Client: The target is a CARDB domain-containing protein from a marine sediment metagenome, possibly just one domain of it. What site does my 72-residue minibinder cover?

Target sequence: MRPQIEMKGIRWLESEDPTFEAGEVRTAIAQMTNPTAKAFSYTAELYLDVTKVATSGPIAFSLAPGETKPISFPVTMPAFEGTFPVYLDAFVGVELVGAFQATEDVTLVVTPAIIIGPITWE

Starting binder: DNLSNGNFSPPFMAEAIRVARRVREHYRFNGKSDRETDAAMRDAARRYAEREGLRSEELIQRVIELAMEALR

In silico complex, binder last:
Amino acid sequence: MRPQIEMKGIRWLESEDPTFEAGEVRTAIAQMTNPTAKAFSYTAELYLDVTKVATSGPIAFSLAPGETKPISFPVTMPAFEGTFPVYLDAFVGVELVGAFQATEDVTLVVTPAIIIGPITWE
Amino acid sequence: DNLSNGNFSPPFMAEAIRVARRVREHYRFNGKSDRETDAAMRDAARRYAEREGLRSEELIQRVIELAMEALR
Repeated sequence: MRPQIEMKGIRWLESEDPTFEAGEVRTAIAQMTNPTAKAFSYTAELYLDVTKVATSGPIAFSLAPGETKPISFPVTMPAFEGTFPVYLDAFVGVELVGAFQATEDVTLVVTPAIIIGPITWE
Repeated sequence: DNLSNGNFSPPFMAEAIRVARRVREHYRFNGKSDRETDAAMRDAARRYAEREGLRSEELIQRVIELAMEALR
């Protein structure tokens, strides 16, 4: 039985709009399904951009035949602004069995610090 | 000095290759054409080199070509 995996979607925990502050930790939830008749153990990684400007690192999980699980991918956002596609790669061993992209990009913003200088009166 | 001389360290080149390979695997898995895949791999290697501080177009192109050759 050849390993397979399907992804029904990616959402961000406690957020409907993937606009975040640079440097925040945010968790993506992906609904992952094993469509086969055999159980497999997977490793998946969710990351921003093809250069992995941010990543969950590898997340291990198992799915029984036909099972769907929500899998959590915590990501520390980089300290800079930008808009980045979101990818999820899934493996069984060293074999790539899924290569997915979220419907929405992540947008990172930096909220400027307000620095009030000395106030001088005459 | 380091990257500016075009003698890229083994760890630097290994990562450039890994980034390009990741793109290749993703594009091929999703049925992208060879032309699209090649362009995306080159773009990824460029962005990695720029992120690592390379500013010379000549040296960036050299990183791209070395990564593409390693994956041929």

Consultant: It covers several strands and an adjoining loop. The binder's first helix lies against target residues 96 to 100, Tyr87 and Tyr47, and both it and the second helix reach the target loop from Asp49 to Lys52. All structures and binding effects here are computed, not measured, and may be mistaken.

Client: Each candidate changes the baseline, meaning the best binder so far. What does phenylalanine 29 to tryptophan do?

Consultant: It is predicted to weaken binding. Phe29, on the first helix, rests against the target's Leu96, Val97, Gly98 and Ala99. The candidate cannot be placed reliably; perhaps the larger ring fits this strand poorly.

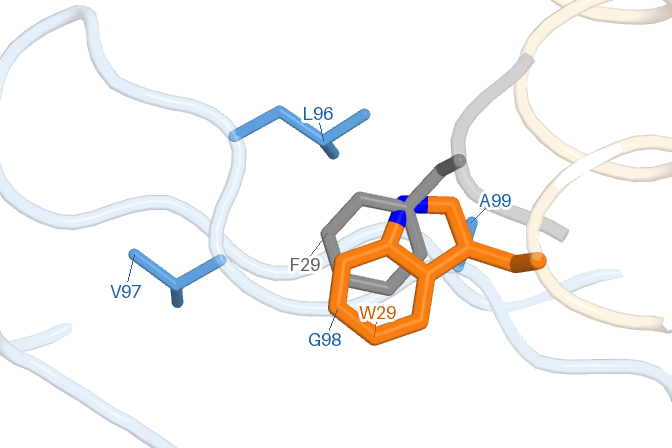
Phenylalanine 29 to tryptophan beside target Leu96 to Ala99, with the old side chain gray, the new one orange and target residues blue. Only one of the repeated predictions is pictured each time, with dashes for its possible hydrogen bonds; the text follows the consensus of the predictions, so the two can differ.

Client: And arginine 51 to tryptophan, on the second helix?

Consultant: Predicted binding is weaker. The binder's Arg51 lies against target Thr51 and hydrogen bonds to its side chain and backbone. A rigid ring may be unable to reproduce that, though its placement is uncertain.

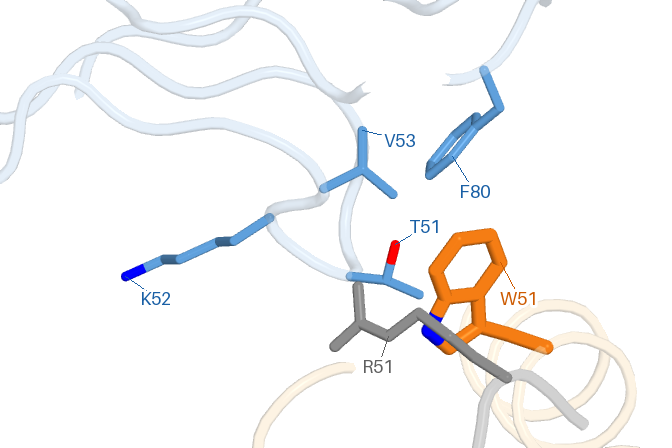
Arginine 51 to tryptophan near target Thr51, Lys52, Val53 and Phe80.

Client: What about valine 19 to leucine with asparagine 30 to aspartate?

Consultant: Together they are predicted to be harmful. On the first helix, Val19 touches target Thr51, while Asn30 hydrogen bonds to the backbone of target Ala99. No dependable arrangement emerges, and either change could be responsible.

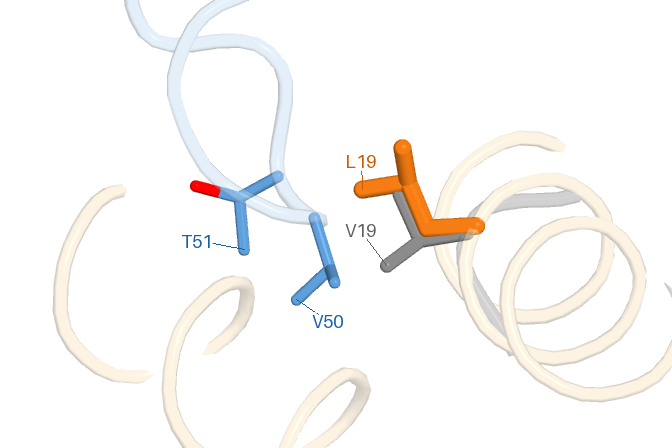
Valine 19 to leucine, overlaid on the baseline pose, near target Val50 and Thr51.

Client: How does phenylalanine 29 to isoleucine fare?

Consultant: It is predicted to diminish binding. Isoleucine is still hydrophobic, but its branched shape may cover target Leu96 to Ala99 less well than a flat ring. That is an inference, since the candidate's position is unresolved.

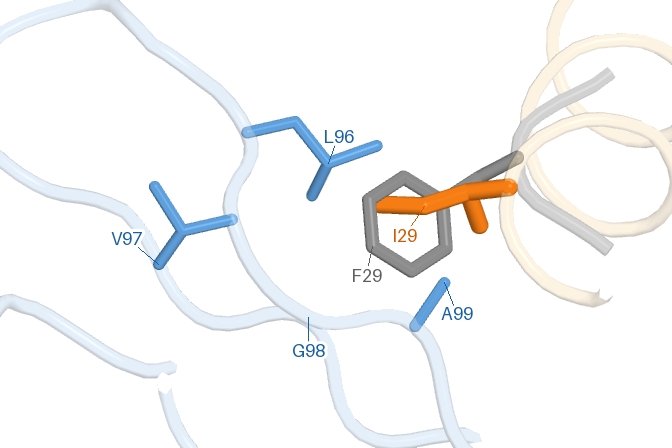
Phenylalanine 29 to isoleucine beside target Leu96 to Ala99.

Client: And tyrosine 48 to phenylalanine?

Consultant: That is predicted to be harmless, with no gain, so the baseline stays. Either ring on the second helix only grazes target Thr51, suggesting the hydroxyl contributes little.

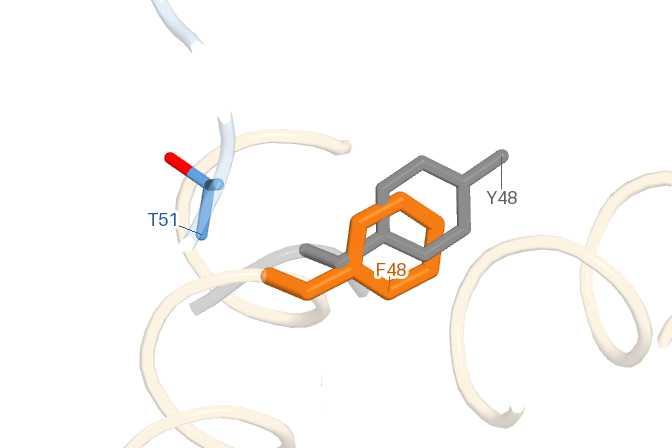
Tyrosine 48 to phenylalanine near target Thr51.

Client: What happens with arginine 51 to tyrosine?

Consultant: The modelled interface deteriorates. As with tryptophan, there is no trustworthy pose. An aromatic side chain seems a poor substitute for flexible arginine beside target Thr51, even one able to hydrogen bond.

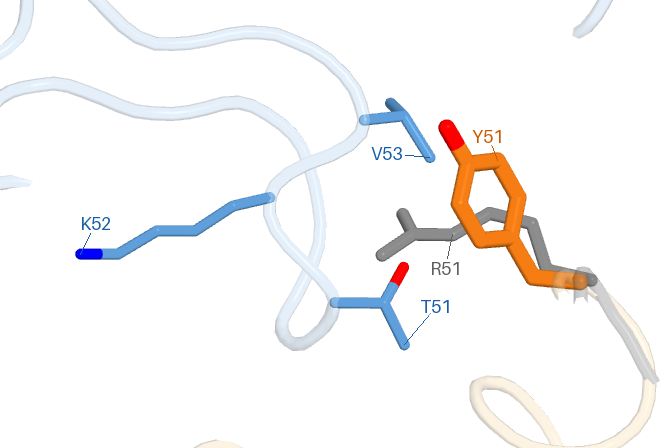
Arginine 51 to tyrosine, overlaid on the baseline pose, near target Thr51, Lys52 and Val53.

Client: How about arginine 47 to isoleucine?

Consultant: Predicted binding is weaker. The binder's Arg47, on the second helix, forms a salt bridge with target Asp49. The new contacts are uncertain, but isoleucine has no charge to offer, which probably explains the loss.

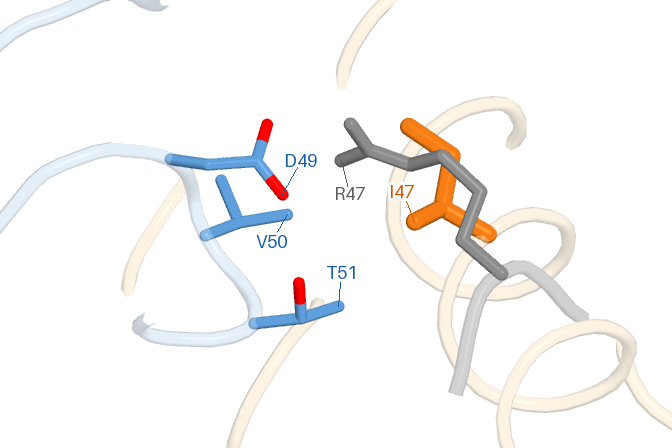
Arginine 47 to isoleucine near target Asp49, Val50 and Thr51.

Client: And the binder's glutamate 50 to serine?

Consultant: Predicted binding is about the same. Neither side chain at this second-helix position keeps a lasting contact with the target. The starting design remains the baseline.

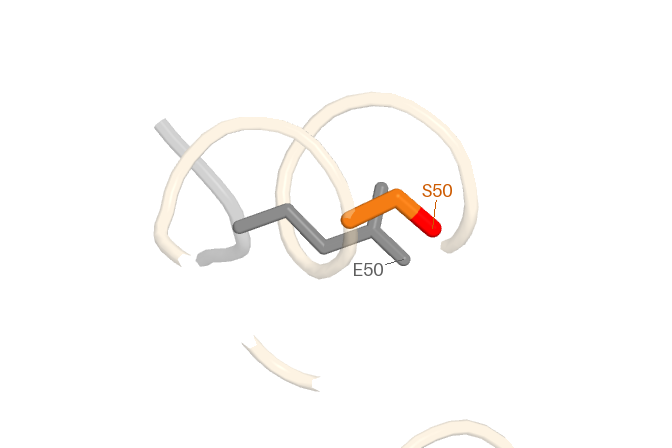
Glutamate 50 to serine, with no target residue near enough to draw.

Client: What about valine 19 to lysine plus phenylalanine 29 to alanine?

Consultant: The pair is predicted to weaken binding greatly. Alanine removes the ring covering target Leu96 to Ala99, and lysine puts a long, charged chain where valine meets target Thr51. The candidate has no reliable placement, and the two effects cannot be separated.

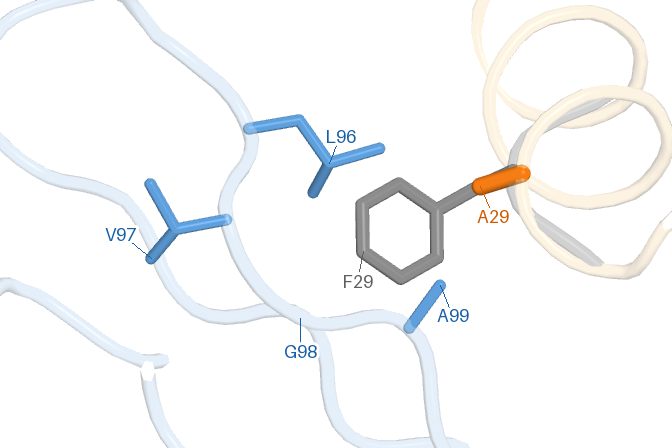
Phenylalanine 29 to alanine, overlaid on the baseline pose, beside target Leu96 to Ala99.

Client: What does histidine 26 to arginine do?

Consultant: It is predicted to strengthen binding greatly. His26, on the first helix, sits against the target's Tyr87, Ala99 and Phe100 and hydrogen bonds to the Phe100 backbone. Arginine keeps that bond and the packing with Tyr87 and Ala99, and also reaches target Asp89 to form a salt bridge. Its length and positive charge probably account for the gain, even though binder Asn30 loses its bond to Ala99. This candidate becomes the baseline.

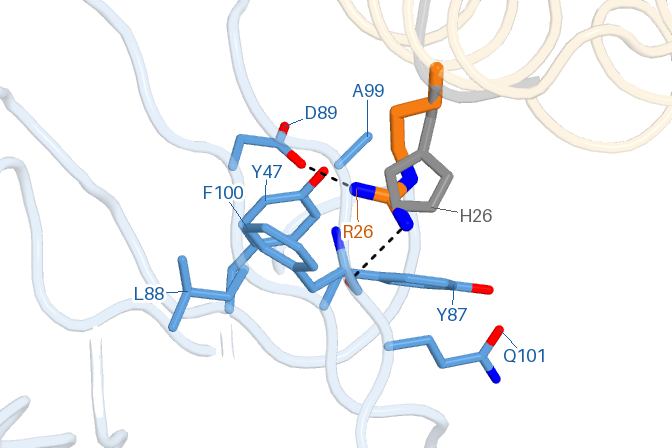
Histidine 26 to arginine among target Tyr87, Asp89, Ala99 and Phe100.

Client: From there, how about arginine 26 to asparagine with asparagine 30 to aspartate?

Consultant: Predicted binding is far weaker. Short, neutral asparagine cannot supply the salt bridge to target Asp89, and aspartate adds negative charge where Asn30 only brushes target Ala99. Both could matter, but the pose is too uncertain to tell.

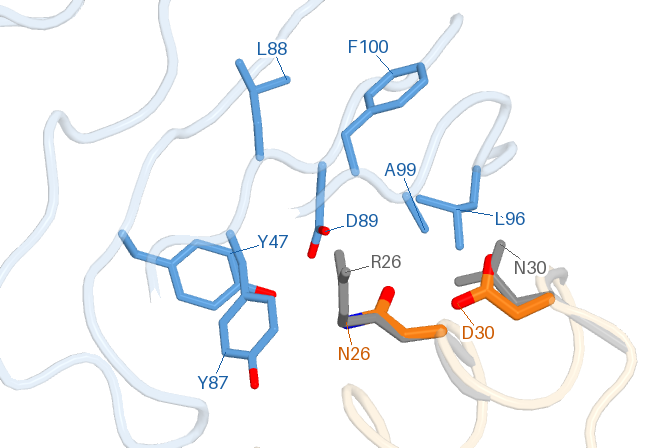
Arginine 26 to asparagine and asparagine 30 to aspartate, overlaid on the baseline pose, near target Tyr87, Asp89 and Ala99.

Client: And glutamate 25 to alanine with arginine 51 to leucine?

Consultant: The modelled interface improves, and both changes enter the baseline. Binder position 25, on the first helix, hardly meets target Leu96 either way. Leu51 gives up arginine's contacts with target Thr51 but stays against target Val53, a suitable hydrophobic partner. Elsewhere, binder Asn30 regains its bond to the target's Ala99 backbone, and binder Ala44 settles against target Val50. This candidate alone cannot assign the credit.

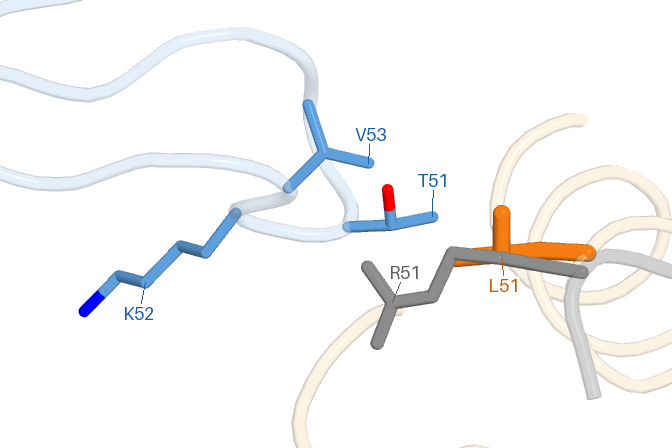
Arginine 51 to leucine near target Thr51, Lys52 and Val53.

Client: What about valine 19 to phenylalanine?

Consultant: It is predicted to diminish binding sharply. Val19 now nestles against target Val50 and Thr51, whereas phenylalanine keeps only Thr51. Binder Arg47 gains contact with Val50, but binder Leu51 leaves target Val53, suggesting the bulky ring shifts how the helices meet the loop.

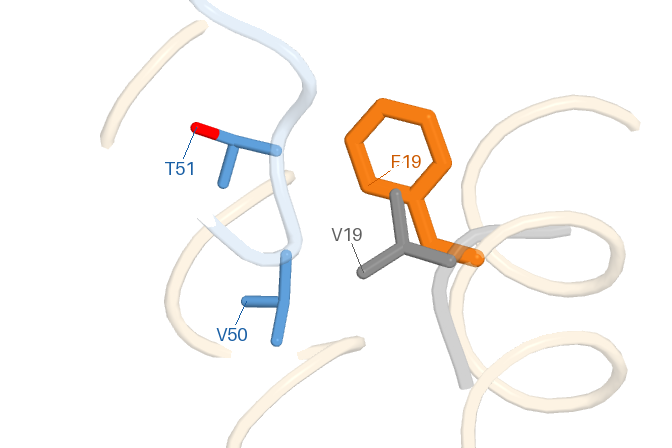
Valine 19 to phenylalanine beside target Val50 and Thr51.

Client: How does alanine 44 to glycine fare?

Consultant: It is predicted to boost binding and is carried forward. Ala44, on the second helix, presses against target Val50, while glycine only skims Val50 and Thr51. Less contact does not itself explain a gain, and glycine usually destabilizes helices. Possibly removing the methyl group gives the loop room.

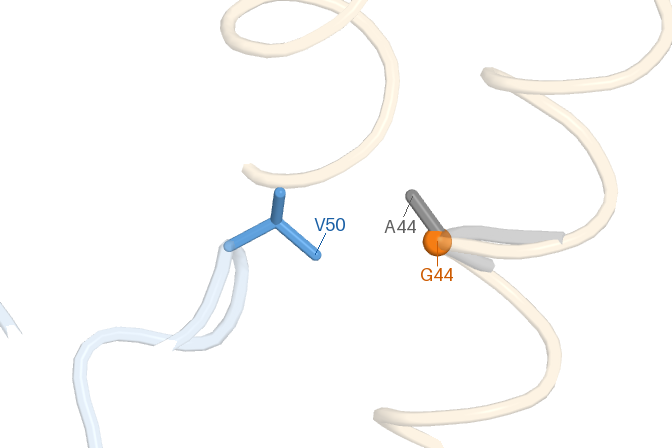
Alanine 44 to glycine beside target Val50.

Client: And arginine 26 to methionine?

Consultant: The modelled interface deteriorates badly. Methionine still lies against target Tyr87 and Ala99, but loses the salt bridge to Asp89 and the hydrogen bond to the Phe100 backbone. A long side chain apparently is not enough without those polar interactions.

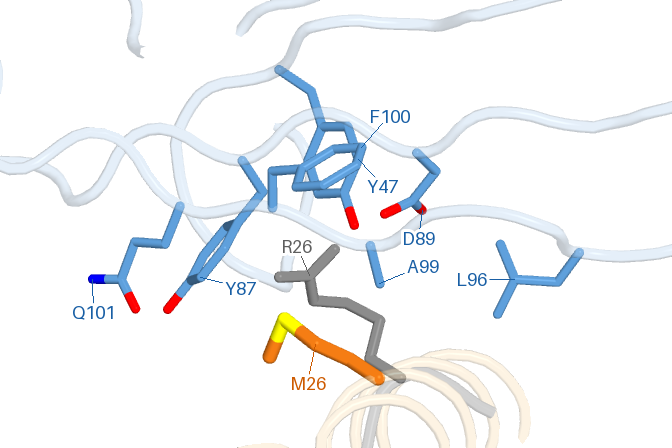
Arginine 26 to methionine among target Tyr87, Asp89, Ala99 and Phe100.

Client: What about reverting alanine 25 to glutamate?

Consultant: Predicted binding is essentially unchanged, so Ala25 stays. Glutamate makes fuller contact with target Leu96, to no evident benefit. This suggests that Leu51 supplies most of the earlier paired gain, although the baseline now also contains Gly44.

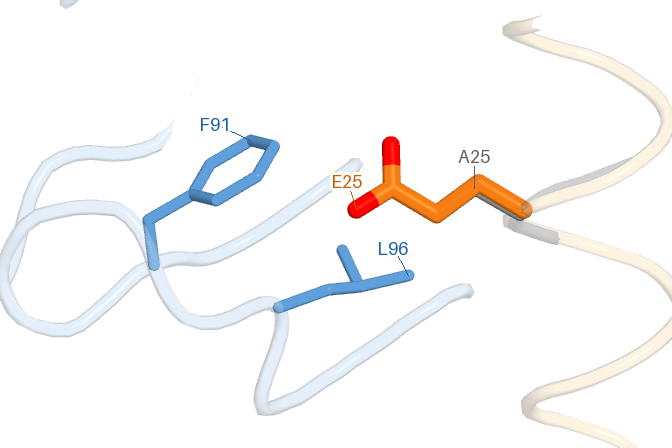
Alanine 25 to glutamate near target Phe91 and Leu96.

Client: How about arginine 26 to tryptophan with phenylalanine 29 to glutamine?

Consultant: That combination is predicted to be very harmful. Tryptophan cannot pair its charge with target Asp89 as arginine does, being neutral, and glutamine puts a polar group in place of the ring on target Leu96 to Ala99. With no convincing pose, each change's share is unknown.

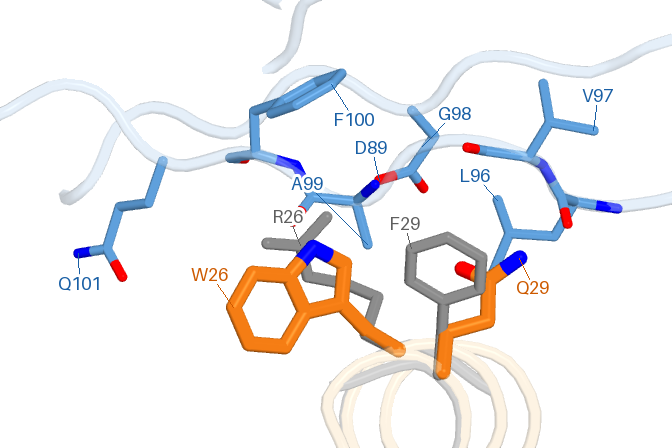
Arginine 26 to tryptophan and phenylalanine 29 to glutamine, overlaid on the baseline pose, near target Asp89 and Leu96 to Gln101.

Client: And arginine 26 to methionine with phenylalanine 29 to isoleucine?

Consultant: Predicted binding is much weaker. Methionine again lacks the polar links to target Asp89 and Phe100. Isoleucine touches target Leu96, Val97 and Gly98 but misses Ala99, and binder Val19 loses target Thr51. Each change is also unfavorable alone in the predictions, so both may contribute.

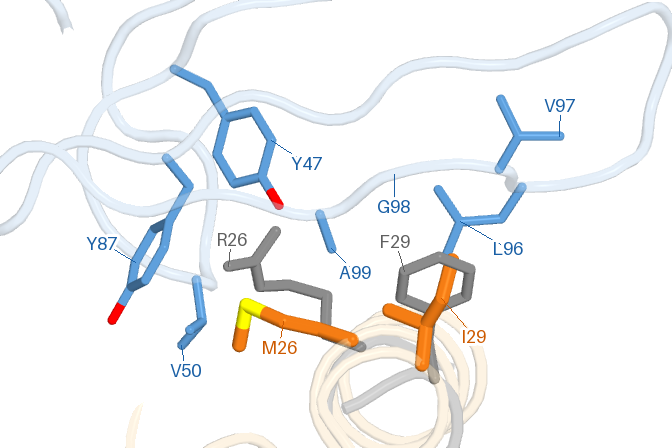
Arginine 26 to methionine and phenylalanine 29 to isoleucine near target Tyr87 and Leu96 to Ala99.

Client: Which design ranks best overall?

Consultant: The one combining glutamate 25 to alanine, histidine 26 to arginine, alanine 44 to glycine and arginine 51 to leucine. Its predicted binding is far stronger than the starting binder's, and its interface is modelled with confidence.

Final sequence: DNLSNGNFSPPFMAEAIRVARRVRARYRFNGKSDRETDAAMRDGARRYAELEGLRSEELIQRVIELAMEALR

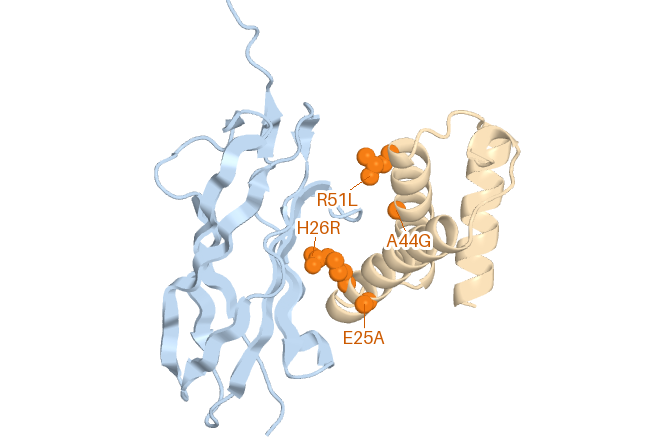
The whole final complex, with the target pale blue, the binder pale orange and side chains that differ from the start as orange spheres.

Client: So what does this target want from a binder?

Consultant: On the strands, the predictions favor arginine at binder position 26, reaching target Asp89 and the Phe100 backbone, and phenylalanine at 29, covering target Leu96 to Ala99. Binder Asn30 adds a hydrogen bond to that strand's backbone.

Around the loop, they favor compact side chains: valine at binder position 19 against target Val50 and Thr51, and glycine at 44. Binder Arg47 supplies a positive charge for target Asp49, and binder Leu51 an aliphatic partner for target Val53. The binder's Arg22 and Val23 also meet the loop, though no candidate tests them, while positions 25, 48 and 50 tolerate the changes tried.

The predictions argue against removing the charge at binder position 26 or 47, replacing Phe29 with a larger or branched side chain, and putting an aromatic ring at 19 or 51.